# Replacements in a minibinder against a DUF5076 domain protein

An aspartate projected from a long loop of the target, a DUF5076 domain-containing protein from Alphaproteobacteria, into a site that also included exposed strand edges and a helix. All structures and binding effects described here were computed, not measured.

Target sequence: MAAFEPLEPPPSTATGGGTEILRGVVIEGALHISLRRAFDDPQAWGMVLADLTRHVARIYKTENNTPEDRTIERIRNLYDAEMDAPTDLGTTQMRS

Starting binder, 75 residues: SPQYRIKYGPGGGPNNPAVFLMRVLMALPNDPREAIRILDAALAEVEARGDTSPEAQALLRHLRLIKREYEEELQ

The predicted pose of the binder on its target:
Amino acid sequence: MAAFEPLEPPPSTATGGGTEILRGVVIEGALHISLRRAFDDPQAWGMVLADLTRHVARIYKTENNTPEDRTIERIRNLYDAEMDAPTDLGTTQMRS
Amino acid sequence: SPQYRIKYGPGGGPNNPAVFLMRVLMALPNDPREAIRILDAALAEVEARGDTSPEAQALLRHLRLIKREYEEELQ
């Protein structure tokens, strides 16, 4: 059996409390997500997504020497394509 | 606040278009020529399925987008 490889929690959670907003796991290509809406203004999710994108691009530069702007462009192009024509609309289920 | 779970639509296995696309992306090597060969094989497989759903058509469009970006890299 393959072991689950969890991330370490961010160090600030010990003192500030905070709210876990997103947990994602890729299992055999399938993305499994748990999340909270967390914010009254959905534009906060825009900030979350932009921060993730920029830091992912920084990691690709560090590990693979890929220019950050090229990584961001490729991410945004596929993101826009999926938003325009989704490969799986899926469903969102509240956990009771 | 409440927790939510994301659920894929019907056929959420390896033939699900989003799962298939992700598996292709996970398999692509750094070599652009080999990446293009893998993408061509993926396109042929999806086309052979004959699936006319919007999700399968989106999969084809996205695979072609990714292939085009690798082709531009080769110049």

The binder's N-terminal strand paired with target strands on both sides. Its first helix lay against the target loops bearing Glu28 and Asp88, and its third followed the target helix around Leu78. Each round altered the best design so far, called the template.

## Round 1: tyrosine 4 to histidine

Judged against the template, the histidine variant's predicted hold on the target was looser. Like tyrosine, histidine made a backbone hydrogen bond to target Leu35 and packed against target Thr92 and Met94. The contacts did not explain the loss, though the smaller, more polar ring may have suited methionine less well.

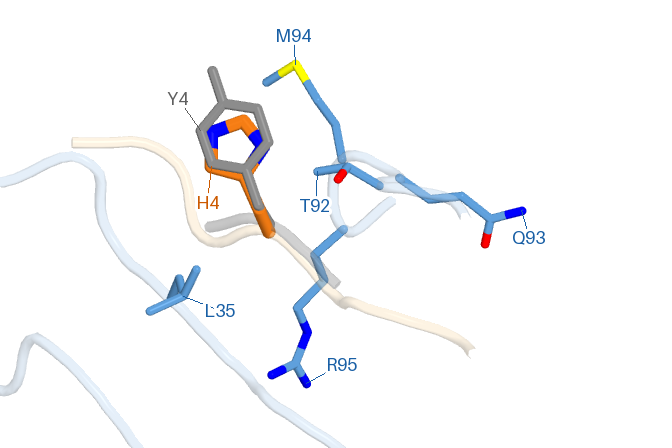
Tyrosine 4 to histidine near target Leu35, Thr92 and Met94, with the old side chain gray, the new one orange and target residues blue. Each close-up shows one of several predicted models, with close polar atoms joined by dashes; the text counts only contacts that most of the models share.

## Round 2: arginine 23 to isoleucine, leucine 59 to alanine, leucine 65 to proline, glutamate 69 to lysine

Predicted affinity after these replacements was greatly reduced. Binder position 23 lost its hydrogen bond to the backbone of target Glu28, and position 65 its packing against target Leu78. Lysine exchanged a hydrogen bond to target Asn77 for a salt bridge to target Glu73, while position 59 remained marginal to the interface. Proline may have distorted the third helix, but no single cause was isolated.

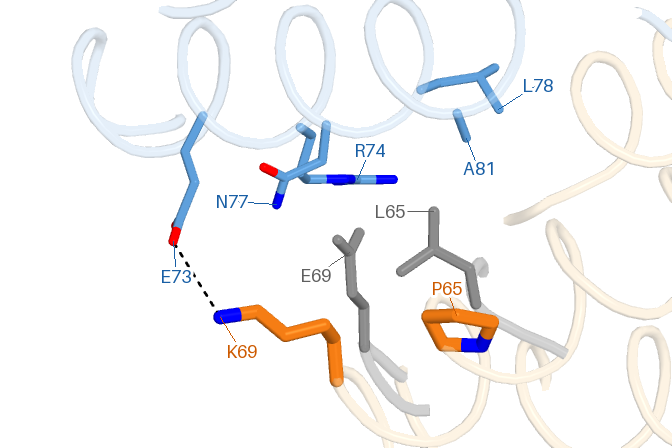
Glutamate 69 to lysine and leucine 65 to proline, near target Glu73, Asn77 and Leu78.

## Round 3: proline 2 to valine, tyrosine 4 to phenylalanine, lysine 7 to arginine, arginine 23 to methionine

After these replacements, the binder was predicted to hold the target more loosely than the template did. Valine and phenylalanine preserved the packing on target Met94, and the new arginine reached target His32. Methionine, however, only grazed target Glu28 and Gly29. The lost hydrogen bond to Glu28 was one possible cause among several.

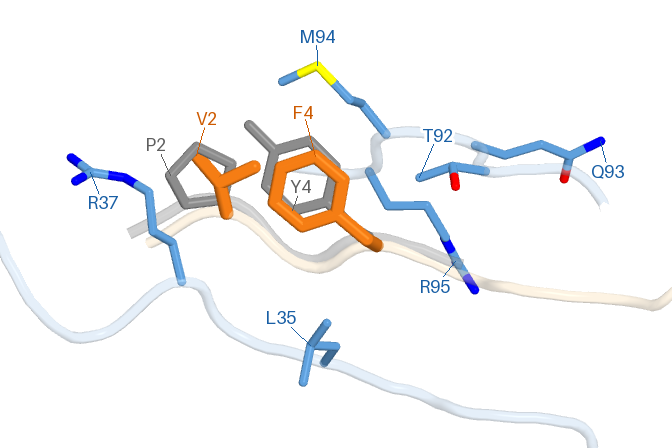
Tyrosine 4 to phenylalanine and proline 2 to valine, near target Leu35, Thr92 and Met94.

## Round 4: arginine 5 to tyrosine

Tyrosine, when placed in the template, shifted predicted binding favorably. Both side chains on this binder strand packed against target Arg95, and the backbone bond to target Gln93 persisted. Arginine had brought two positive charges together, so a neutral ring probably helped by relieving repulsion. This variant became the template.

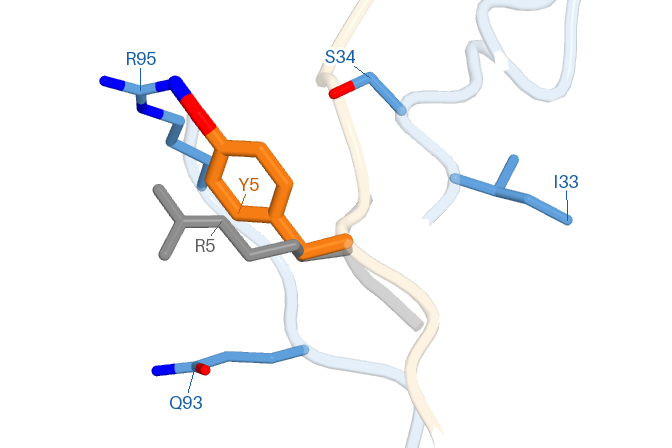
Arginine 5 to tyrosine, near target Ser34, Gln93 and Arg95.

## Round 5: glycine 9 to serine

The serine variant's modelled hold was neither firmer nor looser than the template's. Serine kept this binder loop's backbone bond to target Asp88 and added a side-chain bond to it. Elsewhere, binder Glu69 lost a salt bridge to target Arg70, perhaps offsetting the addition. Glycine stayed.

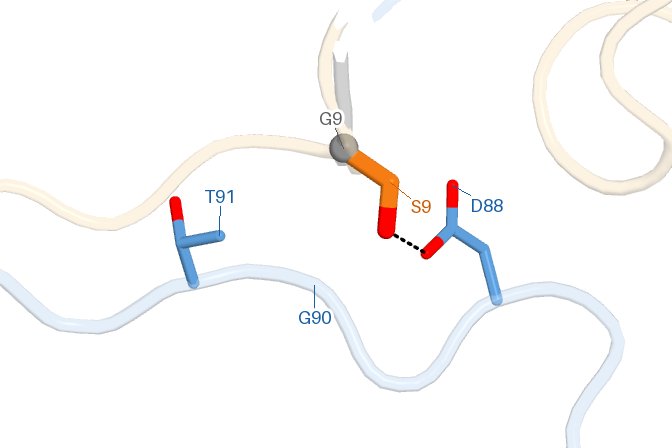
Glycine 9 to serine, near target Asp88, Gly90 and Thr91.

## Round 6: glutamine 3 to leucine, lysine 7 to glutamate, tyrosine 8 to proline, glutamate 69 to serine

Computed affinity improved with these replacements. Where glutamine had packed against target Arg36, leucine lay against target Ser34, Leu35 and Arg95. The new glutamate hydrogen-bonded to target His32, and proline packed on the same histidine, giving up tyrosine's contacts with target Ala30, Leu31 and Asp88.

On the third helix, serine bonded to target Arg74 in place of Asn77, and binder Glu72 took over the salt bridge to target Arg70. Credit could not be divided, and all four replacements entered the template.

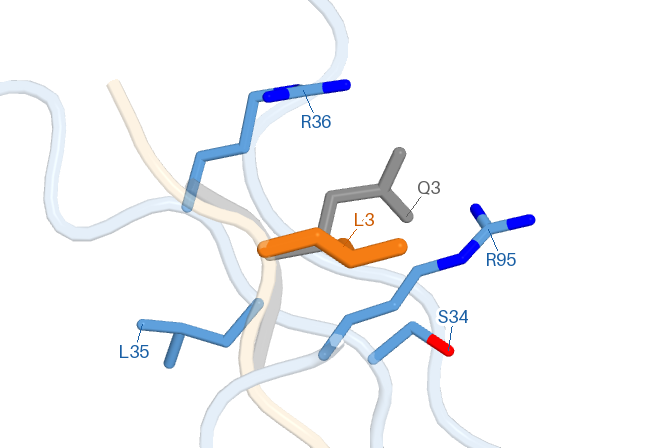
Glutamine 3 to leucine, near target Ser34, Leu35, Arg36 and Arg95.

## Round 7: arginine 23 to glutamate

With glutamate in its first helix, the binder was expected to hold on more loosely than the template. Arginine had packed against target Glu28 and bonded to its backbone, whereas glutamate touched only target Gly29. An acidic side chain could not donate that bond and was probably unwelcome beside another acid.

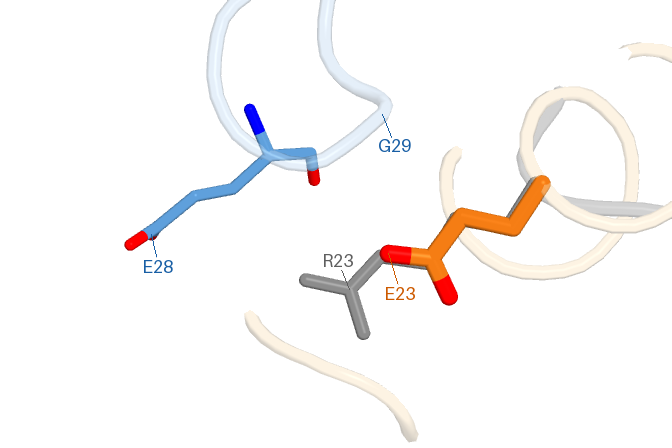
Arginine 23 to glutamate, near target Glu28 and Gly29.

## Round 8: glutamate 7 to arginine

Arginine at this strand position left predicted binding about where it was. It abandoned target His32, but packed against target Thr91 and hydrogen-bonded to target Gln93. The backbone pairing with Thr91 survived, and either charge apparently found a partner. The template kept glutamate.

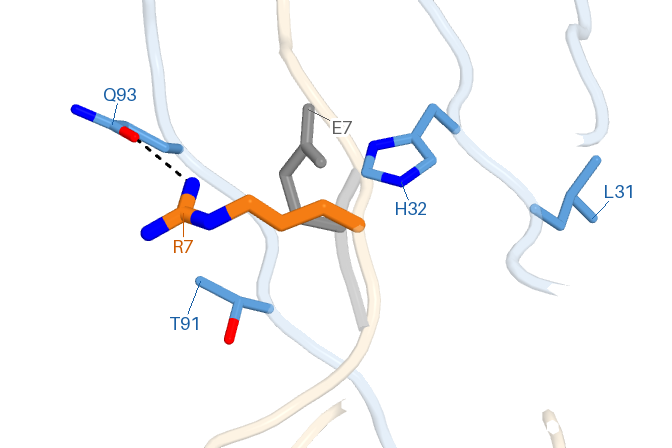
Glutamate 7 to arginine, near target His32, Thr91 and Gln93.

## Round 9: proline 8 to isoleucine, valine 19 to glutamine, arginine 33 to glutamate, serine 69 to glutamate

Judged against the template, this variant's predicted hold was much the same. Isoleucine left target His32 and made a backbone bond to target Leu31, while glutamine shifted from target Ala30 toward Glu28. Glutamate at binder position 69 regained target Arg70 as a salt-bridge partner, and position 33 stayed off the interface. Binder Arg23 lost its bond to Glu28, so gains and losses may have cancelled. None of the replacements was retained.

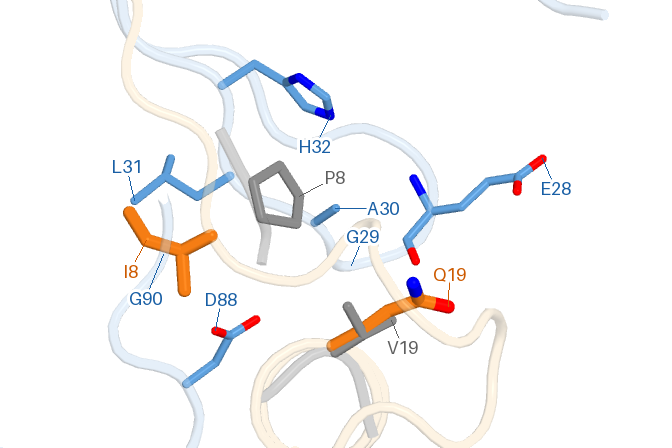
Proline 8 to isoleucine and valine 19 to glutamine, near target Glu28, Ala30, Leu31 and His32.

## Round 10: glycine 9 to serine

Predicted affinity improved when serine was tried in the current template. Besides adding a side-chain bond to target Asp88, it now bonded to the backbone of target Gly90, and binder Asn16 gained packing against Asp88. The contrast with round 5 suggested that the hydroxyl's value depended on its surroundings, possibly the altered neighbors at binder positions 7 and 8. Serine joined the template.

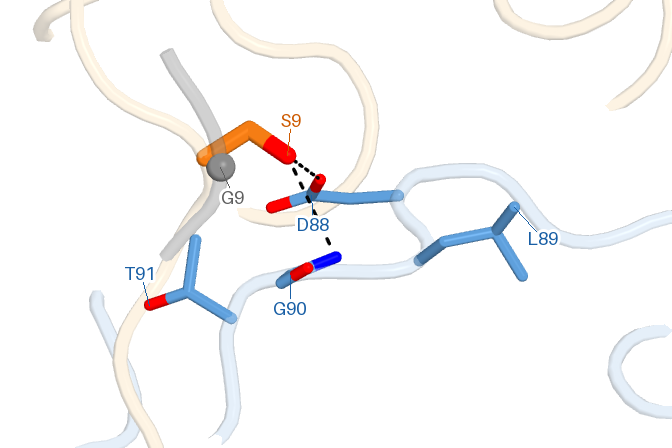
Glycine 9 to serine, near target Asp88, Leu89 and Gly90.

## Round 11: alanine 18 to serine

After this replacement in the first helix, the modelled binder held on about as tightly as the template. Serine extended alanine's packing from target Thr87 to Asp88, but its hydroxyl made no hydrogen bond to the target. Alanine was kept.

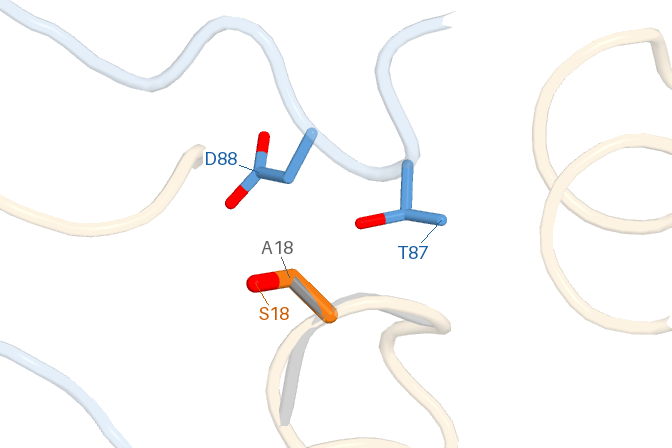
Alanine 18 to serine, near target Thr87 and Asp88.

## Round 12: proline 8 to aspartate, serine 9 to aspartate, arginine 23 to leucine, histidine 62 to methionine

These replacements shifted predicted binding very unfavorably. Both aspartates found new hydrogen bonds, but sat close to the like charge of target Asp88. Leucine lost arginine's hydrogen bond and salt bridge to target Glu28. Methionine preserved the packing on target Leu78, Ala81 and Glu82, without histidine's bonds to target Glu82 and Ala85. Repulsion and lost polar contacts could both have contributed.

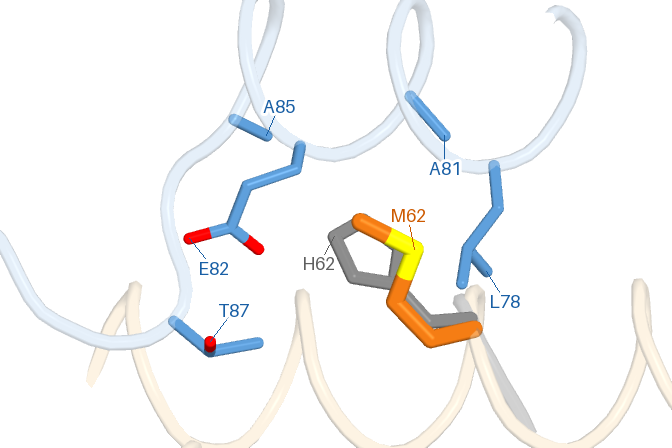
Histidine 62 to methionine, near target Leu78, Ala81, Glu82 and Ala85.

## Round 13: proline 8 to valine, asparagine 16 to glutamate, methionine 22 to tyrosine, serine 69 to glutamate

This variant's computed hold was far looser than the template's. Asparagine had bonded to target Asp88, but its acidic successor made no lasting target contact. Valine traded target His32 for a backbone bond to target Leu31, which the bulkier tyrosine also reached. Binder position 69 switched its side-chain bond from target Arg74 to Asn77. Because similar changes at positions 8 and 69 had been tolerated in round 9, suspicion fell on positions 16 and 22, though neither was tested alone.

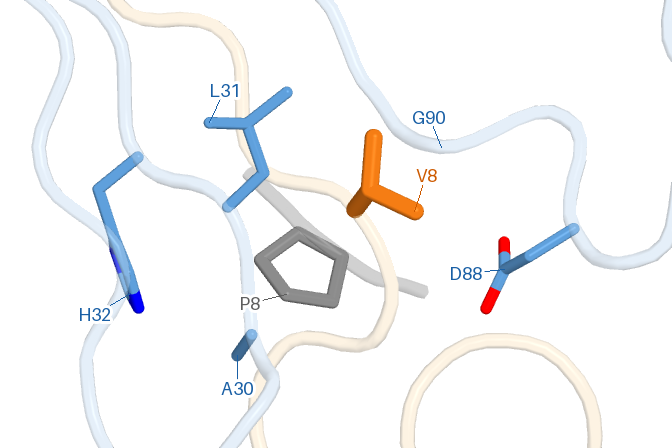
Proline 8 to valine, near target Leu31, His32 and Asp88.

## Round 14: leucine 3 to tyrosine

Expected affinity after this replacement was essentially unchanged. Tyrosine kept the packing on target Ser34, Arg36 and Arg95, lost target Leu35 and added a hydrogen bond to Arg95. The exchange appeared even, and leucine stayed.

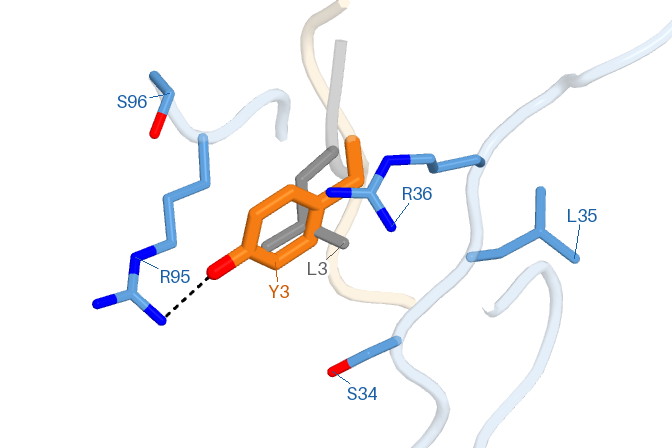
Leucine 3 to tyrosine, near target Ser34, Leu35, Arg36 and Arg95.

## Round 15: asparagine 30 to leucine

With leucine in this loop, the binder was predicted to hold on about as tightly as the template. Leucine packed against target Asn64, which asparagine had only brushed, while binder Arg23 lost its salt bridge to target Glu28. The peripheral contact brought no evident net benefit and was not adopted.

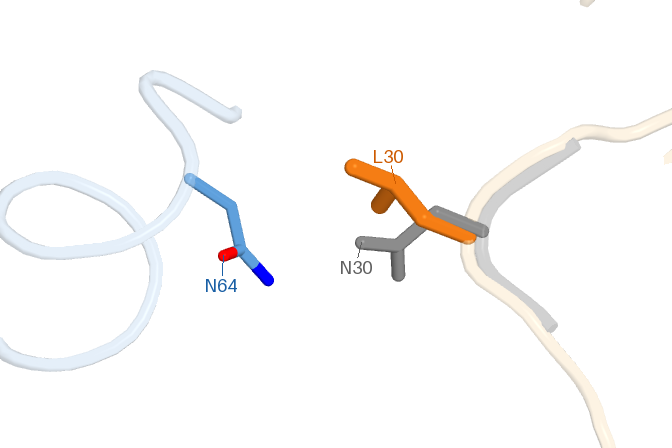
Asparagine 30 to leucine, near target Asn64.

## Round 16: tyrosine 5 to tryptophan

Tryptophan, when placed in the template, left predicted binding about where it was. It packed against target Ser34 and Arg95 and paired with the Gln93 backbone, just as tyrosine had. The larger ring found no new partner, and tyrosine remained.

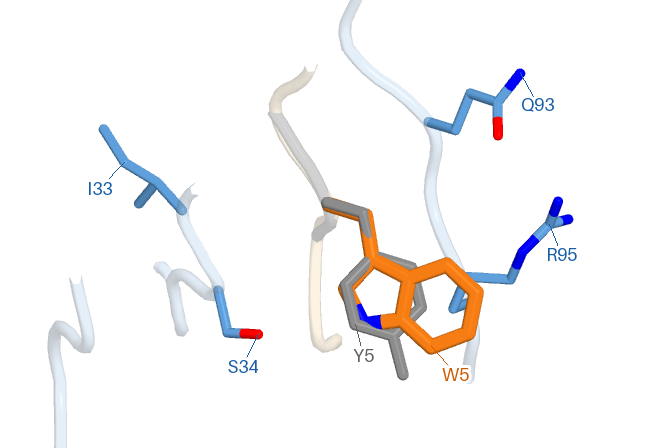
Tyrosine 5 to tryptophan, near target Ser34, Gln93 and Arg95.

## The final design and the target's preferences

The best design was the template from round 10, with binder Leu3, Tyr5, Glu7, Pro8, Ser9 and Ser69 as its replacements. Its predicted binding far exceeded that of the starting design, and its interface was modelled with confidence.

Final sequence: SPLYYIEPSPGGGPNNPAVFLMRVLMALPNDPREAIRILDAALAEVEARGDTSPEAQALLRHLRLIKRSYEEELQ

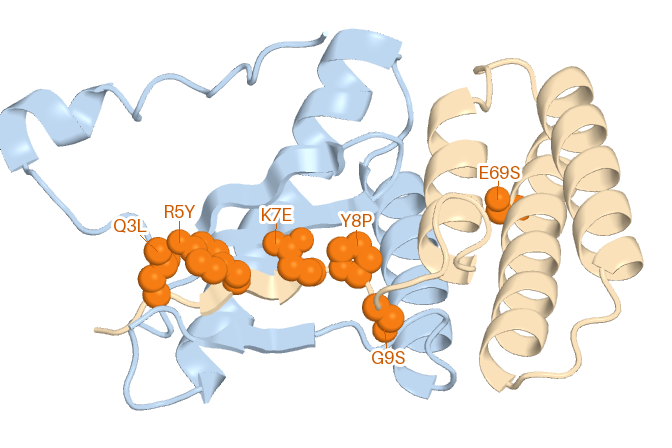
The final complex, with the target pale blue, the binder pale orange and side chains that differ from the start as orange spheres.

The predictions favored a binder strand spanning roughly positions 3 to 7, paired with target Ile33 and Leu35 on one side and Thr91, Gln93 and Arg95 on the other. They preferred tyrosine to histidine at binder position 4, and a neutral aromatic to arginine at position 5. Position 3 accepted leucine or tyrosine, and position 7 either charge.

At the target's acidic loops, the predictions favored hydrogen-bond donors: binder Arg23 for Glu28, and binder Asn16 and, in a suitable setting, Ser9 for Asp88. The third helix covered target Leu78 with binder His62, Leu65 and Ile66, and met target Arg70 with binder Glu72 and Glu73, although none of these was varied alone.

The predictions argued against like charges facing target Arg95 or Glu28. On the weaker evidence of combined replacements, they also disfavored acids beside target Asp88, nonpolar residues at binder position 23 and proline within the third helix.